A minibinder series against phosphoribosylpyrophosphate synthetase

Target, phosphoribosylpyrophosphate synthetase: MDESNFETLSEAVDALTKAGYVEDFEARNDKIIGNISQRKFSSDELIIMESYRFEGDTNPEDEAIVFAIEAKDKTKGTLVMSYSANHSQNVELIKSIPYQKEQIKLPPTRGI

Starting design, an 88-residue minibinder: MLKILLFKMERLLKTLRRIPPEQFSDRMVAGNKELRERYRRAFERALAREGRDTPRVRRLRRQFERAYREAGEAIEEIERERRRLRGQ

Backbone model:
Amino acid sequence: MDESNFETLSEAVDALTKAGYVEDFEARNDKIIGNISQRKFSSDELIIMESYRFEGDTNPEDEAIVFAIEAKDKTKGTLVMSYSANHSQNVELIKSIPYQKEQIKLPPTRGI
Amino acid sequence: MLKILLFKMERLLKTLRRIPPEQFSDRMVAGNKELRERYRRAFERALAREGRDTPRVRRLRRQFERAYREAGEAIEEIERERRRLRGQ
């Protein structure tokens, strides 16, 4: 699969679904729910693999982030978070999900 | 807000159309019914906060109502097919 440059939220979610991220995660109360399977996860059972931000063209409340998430049980899905905070999702719980990455990049020293 | 809720309803519809009916459990059917109604209620609340009935708002509302109706039809089709597979 070519690395995708997503222009819209729908394009990102469709591409991630084709890549195996088929679950629809949602953070409700103190758990993250797989809306398709109806399974519940705690944040320490999940890892954010990728994230993509989308701006609202005419309304900042339409800004969103898509997280590609993998669970310990191999469940893969996406979680779409809206900045509008319509309060249907526990944003603080989403923020507690660890990211996968071990990238260490030392900046060059400007001094001599 | 209205645009994000439209996206969520349309995603629900795509999911209902993608998964074969025999893969839905009773719990999954109930969960998707609940999700559909949660998005509808959230959309109605967001409409109330808009305050004005602009052409953009009317367009988003029509699109949402269509997706909401089609999602309901998809759920009913799943329920019918599940009953057929159970011999009911």

The site combines a nonpolar patch around the target's Leu9, Val13 and Val80 with several acidic residues, including Asp14, Asp24 and Glu26. The binder's first helix lies across the patch, and its amino terminus sits by the target's Asp62 and Ser84. Its second helix runs along the target's Asn35, Ile36 and Gln38. All structures and binding effects described here are computed, and none has been measured. Each step modifies the running best, initially the starting design.

Step 1 changes Ile4 to Met and Arg27 to Trp, and the variant is predicted to bind far worse. In the starting design, Ile4 rests against the target's Ser82, while Arg27 lies along target Gln38 and hydrogen bonds to its backbone. The variant cannot be placed reliably on the target, so its contacts are unknown and neither substitution can be blamed alone. Both are dropped.

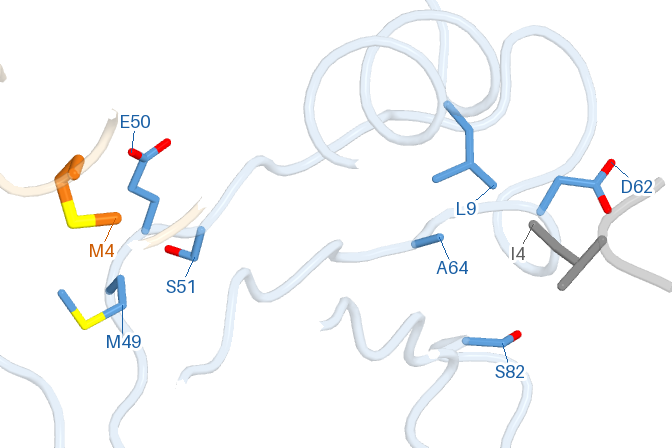
Ile4 to Met, overlaid on the earlier pose, with the old side chain in gray, the new one in orange, and target residues including Leu9, Asp62 and Ser82 in blue. Only one of the repeated predictions is pictured each time, with dashes for its possible hydrogen bonds; some don't hold up in repeat predictions, and the text doesn't count them.

Step 2 changes Met1 to Gly and Lys8 to His, and the predicted effect is positive. Met1 lies against the target's Ser84 and Asn86 and bonds through its backbone to Asp62; Gly1 instead makes backbone hydrogen bonds to target Glu61 and Ser84. His8 settles against target Val80, which the lysine only grazes. The backbones of binder Lys3 and Ile4 now bond to target Asp62, and binder Arg49 bonds to target Asn86. The start of the helix may seat more closely, though the share of each substitution is unknown. Both enter the running best.

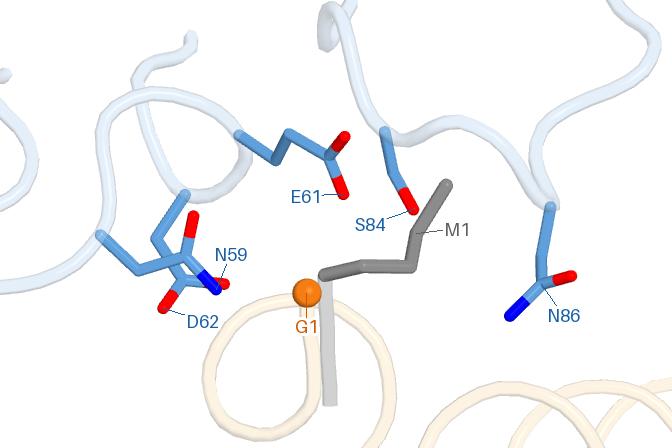
Met1 to Gly, beside the target's Glu61, Asp62, Ser84 and Asn86.

Step 3, Ile4 to Lys, is predicted to destabilize the complex greatly. The isoleucine fits against the target's Asp62 and Ser82. Lysine hydrogen bonds to that serine, but the backbone bonds from binder positions 1, 3 and 4 all disappear. Despite the acidic surroundings, a long charged chain seems to unseat a terminus that a compact, branched one supports. Ile4 stays.

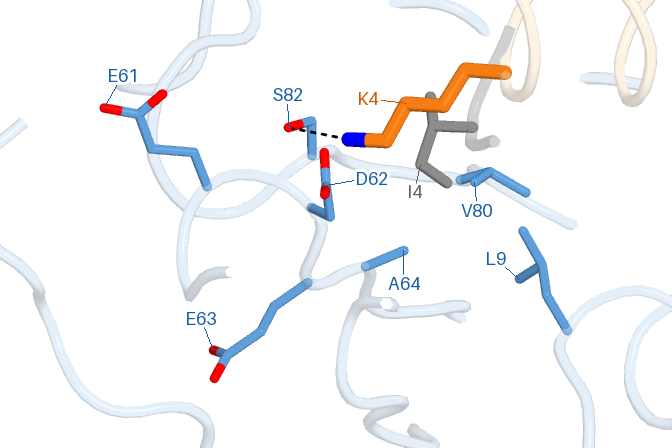
Ile4 to Lys, among the target's Leu9, Asp62, Val80 and Ser82.

In step 4, Phe7 to Tyr, the design is predicted to bind worse. From the first helix, Phe7 covers the target's Leu9, Ser10, Val13 and Val80. Tyrosine keeps the leucine and serine but loses both valines. Burying a hydroxyl without a partner is costly, which may push the ring off this nonpolar surface. Phe7 is retained.

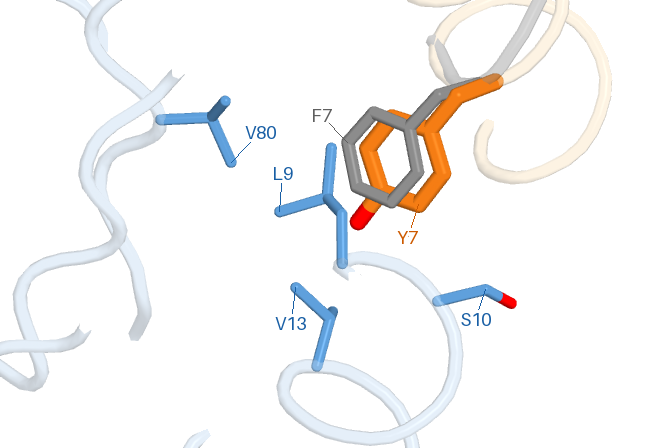
Phe7 to Tyr, with the target's Leu9, Ser10, Val13 and Val80.

Step 5 pairs Lys14 to Tyr with Gly31 to Leu, and the predicted effect is strongly negative. In the running best, Lys14 forms a salt bridge with target Asp14, and Gly31 in the second helix just reaches target Gln38. No dependable arrangement emerges for the variant. Losing the charge pair could matter, as could adding bulk where glycine leaves room, but this step cannot separate them. Neither is kept.

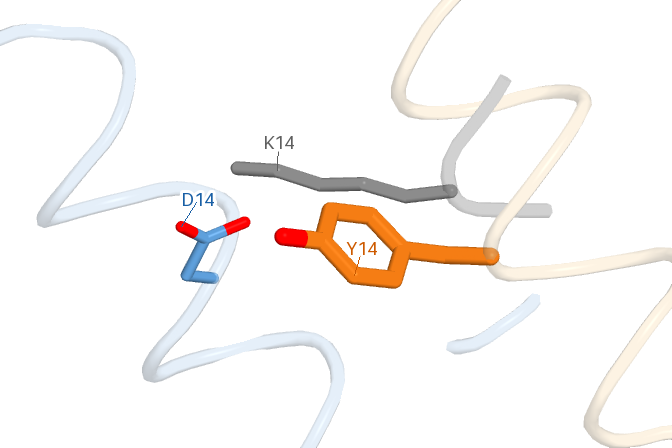
Lys14 to Tyr, next to the target's Asp14.

Step 6 changes Met28 to Leu, which is predicted to destabilize the complex. This second-helix residue shifts its contact from the target's Ile36 to Gln38. The hydrogen bonds from binder Arg27 to target Gln38 and from binder Arg49 to target Asn86 also go. Leucine is nonpolar too, but its shorter, forked shape may not reproduce methionine's reach. The running best keeps Met28.

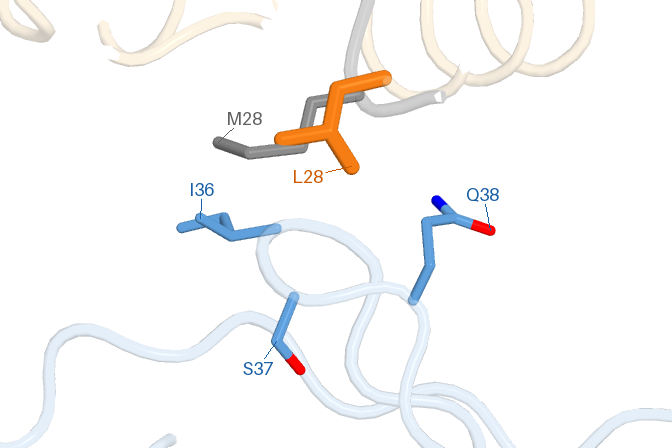
Met28 to Leu, alongside the target's Ile36, Ser37 and Gln38.

Step 7 combines Gly1 to Tyr with His8 to Trp, giving a variant predicted to bind much worse. Both rings find partners: Tyr1 meets the target's Ser84 and Ala85, and Trp8 extends from target Val80 to Ser82 and Ala85. However, the backbone at position 1 switches its bonding to target Asp62, binder Lys3 and Ile4 lose their bonds to that aspartate, and binder Arg49 loses its bond to target Asn86. The added packing apparently fails to repay the disturbed hydrogen bonding, and both substitutions are set aside.

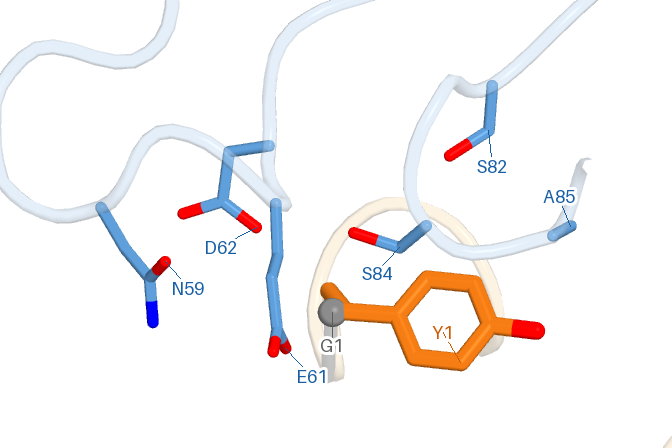
Gly1 to Tyr, near the target's Glu61, Asp62, Ser84 and Ala85.

Step 8, Arg49 to Leu, leaves predicted binding about the same. The arginine's hydrogen bond from the second helix to target Asn86 is lost, and leucine makes no lasting contact in its place. That bond therefore seems to contribute little, perhaps because water can satisfy the same groups. The running best is unchanged.

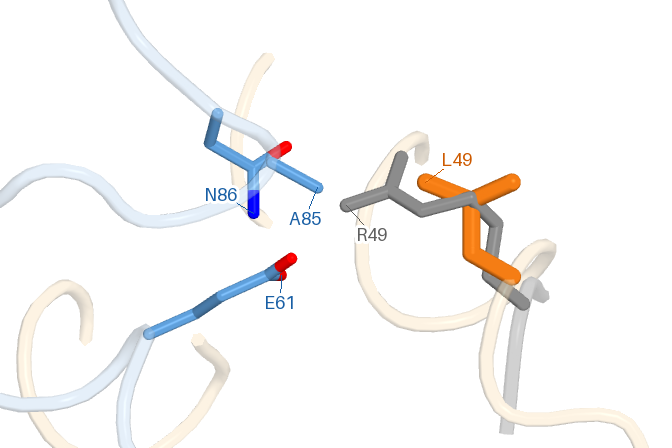
Arg49 to Leu, with the target's Glu61, Ala85 and Asn86.

Step 9 changes Arg27 to Tyr, and the predicted effect is neutral. Tyrosine still leans on target Gln38 but lacks the arginine's hydrogen bond to its backbone. This suggests that the bond is dispensable and that the position has room for a ring. With no gain, Arg27 stays.

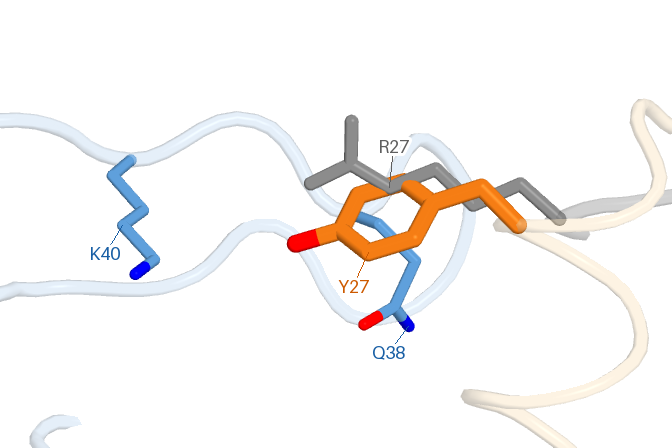
Arg27 to Tyr, by the target's Gln38 and Lys40.

With Arg11 to Gln in step 10, the binder is predicted to bind worse. Arg11 reaches from the first helix across target Val13, forms a salt bridge with target Asp24, and hydrogen bonds to the target's Thr78 and Glu23 backbone. Glutamine only brushes the target's Val13 and Asp14. Shorter and uncharged, it probably cannot replace a guanidinium group that serves several partners at once. Arg11 remains.

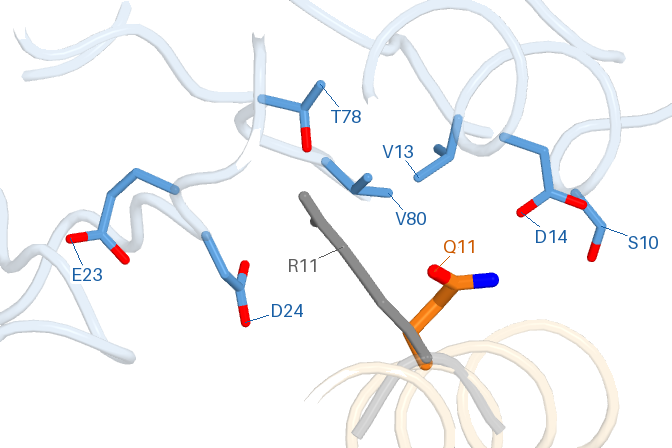
Arg11 to Gln, among the target's Val13, Asp14, Glu23, Asp24 and Thr78.

Step 11, Phe24 to Trp, is predicted to stabilize the complex. Neither ring holds a steady contact with the target from this binder loop, although binder Asn32 gains a hydrogen bond to the backbone of target Asn35. The larger ring may help position the second helix, but its own contacts do not explain the result. Trp24 is carried forward.

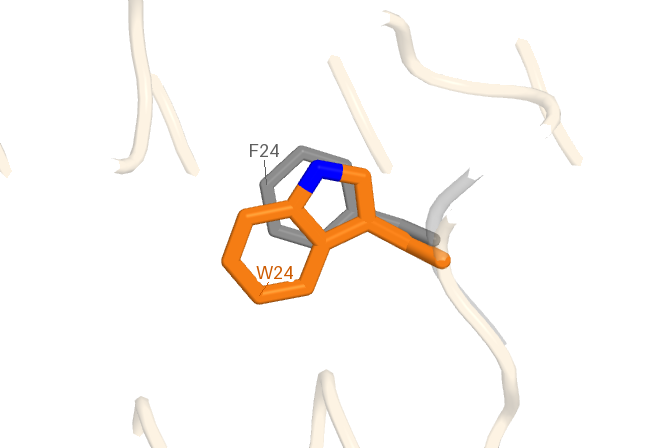
Phe24 to Trp, with no target residue near enough to be drawn.

Step 12 changes Lys3 to His and Thr15 to Lys, with a large negative predicted effect. In the running best, Lys3 forms a salt bridge with target Asp57 and a backbone bond to target Asp62; histidine retains only a faint touch on the latter. Lys15 preserves the threonine's contact with target Ile36 and adds a salt bridge to target Asp24, while binder Arg45 and Ala46 lose their contacts with target Asn86. The new charge pair does not appear to offset these losses, though either substitution could be responsible. Both are discarded.

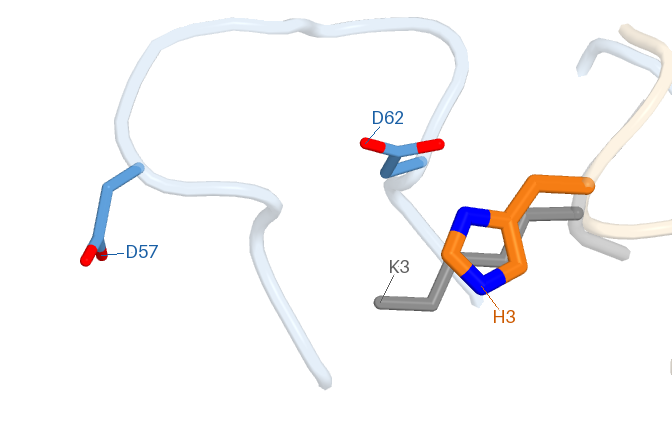
Lys3 to His, beside the target's Asp57 and Asp62.

In step 13, Arg45 to His makes no appreciable difference to predicted binding. The arginine, on the second helix, hydrogen bonds to the backbone of target Asn86. Histidine rests against that asparagine instead, and binder Ala46 loses contact with it. This looks like an even exchange of modest contacts, and Arg45 is kept.

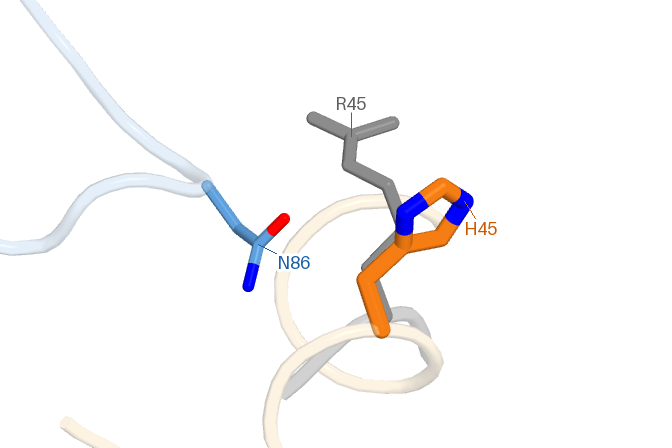
Arg45 to His, next to the target's Asn86.

Step 14 changes Asn32 to Gln, and the design is predicted to bind better. Both amides hydrogen bond to the backbone of target Asn35, but glutamine is longer by a methylene group. Elsewhere, binder Arg18 comes to lie on the target's Thr17 and Val22, while binder Arg45 and Ala46 release target Asn86. The extra length may let the helices settle differently while preserving the bond. Gln32 joins the running best.

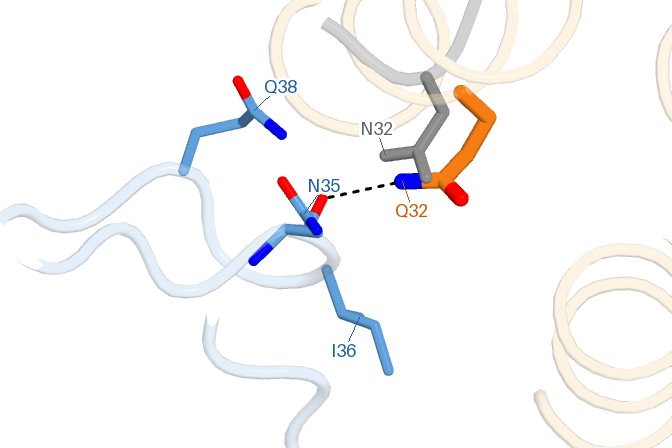
Asn32 to Gln, with the target's Asn35, Ile36 and Gln38.

Step 15, Arg49 to Ala, is predicted to bind about as well as the running best. By now Arg49 only skims the target's Ala85 and Asn86, and alanine is similarly marginal against the asparagine. Together with the leucine variant, this suggests that the interface asks little of position 49. The substitution is not adopted.

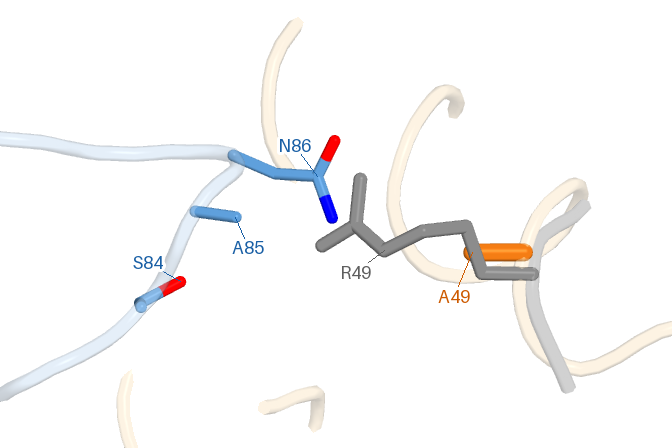
Arg49 to Ala, near the target's Ser84, Ala85 and Asn86.

Step 16 joins Arg27 to Glu with Met28 to Gln, and the predicted stability of the complex is essentially unchanged. Glu27 stays against target Gln38 without the backbone bond. Gln28 keeps the methionine's contact with target Ser37 but leaves target Ile36, which binder Trp24 now touches. That may compensate in a way unavailable to the earlier Leu28 variant, which lacks the tryptophan, though the paired substitutions leave this uncertain. Neither is carried forward.

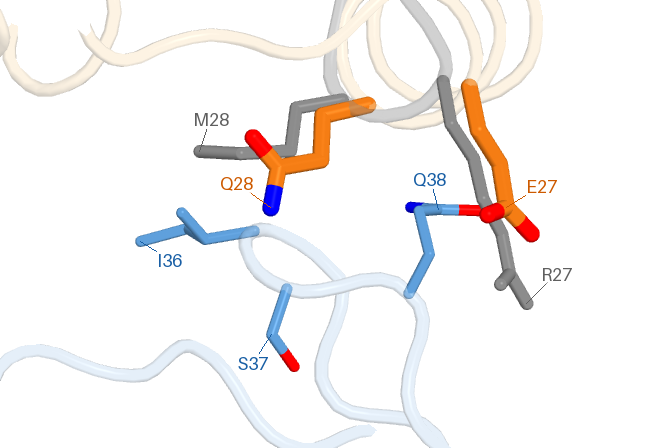
Arg27 to Glu and Met28 to Gln, alongside the target's Ile36, Ser37 and Gln38.

For step 17, Arg27 to Pro, the predicted effect is negligible. Proline gives up the hydrogen bond and nearly all contact with target Gln38, while binder Ala42 gains contact with target Asn86. Proline often disrupts helices, but is probably tolerated here because the position lies near the beginning of one. The running best stands.

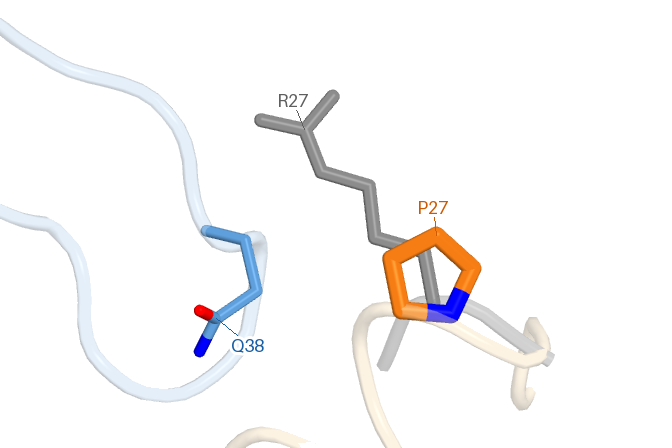
Arg27 to Pro, by the target's Gln38.

Step 18 changes Arg27 to Phe and Ala42 to Leu, and predicted binding stays level. Phe27 lies on target Gln38 without the hydrogen bond, and Leu42 reaches target Ser88, whereas the alanine hardly meets target Asn86. Binder Trp24 picks up target Ile36 and binder Glu34 forms a salt bridge with target Arg28, but binder Arg18 leaves target Val22. The gains and losses appear to balance, and neither substitution is retained.

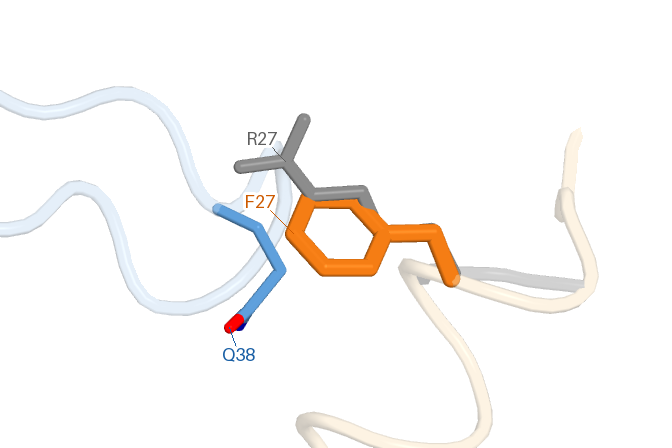
Arg27 to Phe, next to the target's Gln38.

Step 19, Phe7 to Ile, is predicted to destabilize the complex. Isoleucine holds on to target Leu9 but loses the ring's contacts with the target's Ser10, Val13 and Val80. Nonpolar character alone is apparently insufficient: read with the tyrosine variant, this suggests that the patch suits a broad ring without a polar tip. Phe7 stays.

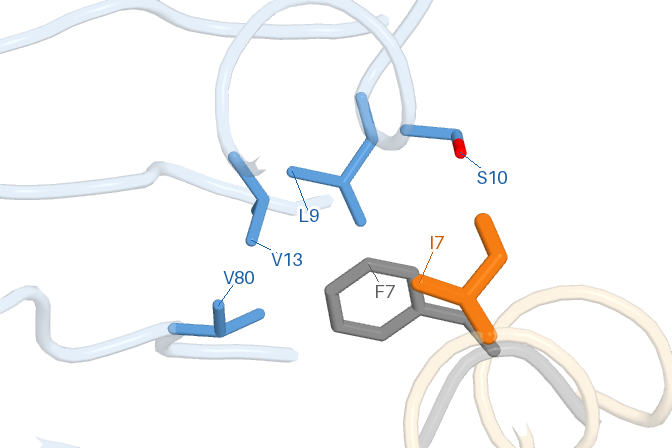
Phe7 to Ile, with the target's Leu9, Ser10, Val13 and Val80.

The best design of the series is the variant from step 14: GLKILLFHMERLLKTLRRIPPEQWSDRMVAGQKELRERYRRAFERALAREGRDTPRVRRLRRQFERAYREAGEAIEEIERERRRLRGQ

It carries Met1 to Gly, Lys8 to His, Phe24 to Trp and Asn32 to Gln. It is predicted to bind far better than the starting design, and its interface is modelled with confidence.

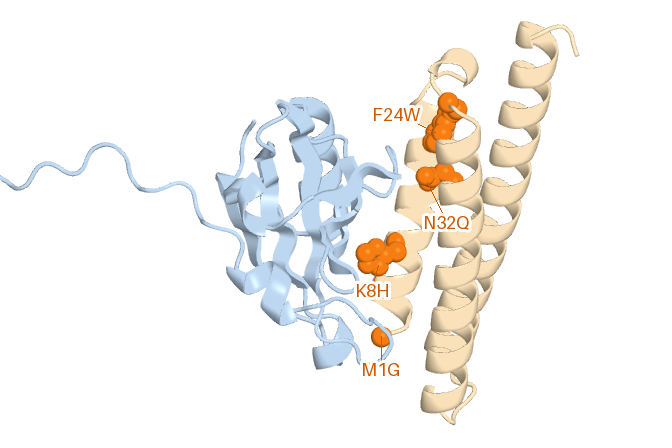
The whole final complex, with the target in pale blue, the binder in pale orange, and the side chains that differ from the start as orange spheres.

The predictions favor a binder anchored by its first helix. The clearest preferences, each tested alone, are a compact nonpolar Ile4 against target Ser82, an unsubstituted Phe7 ring over the target's Leu9, Val13 and Val80, and a long cationic Arg11 reaching the target's Asp24 and Thr78. They also favor a terminal backbone free to hydrogen bond around the target's Asp62 and Ser84. Gly1 with His8 is supported only by paired substitutions, as are the salt bridges from Lys3 and Lys14 to the target's Asp57 and Asp14.

Beyond that helix, the predictions favor a large aromatic Trp24 in the loop, the longer amide of Gln32 at the backbone of target Asn35, and nonpolar cover for target Ile36, here from Met28. Binder positions 27, 45 and 49 accept several kinds of change without predicted benefit. The changes to avoid are lysine at position 4, a hydroxylated ring or smaller branched chain at 7, glutamine at 11 and leucine at 28. The pairs Met4 with Trp27, Tyr14 with Leu31, Tyr1 with Trp8, and His3 with Lys15 all carry large predicted penalties, even where they add contacts of their own.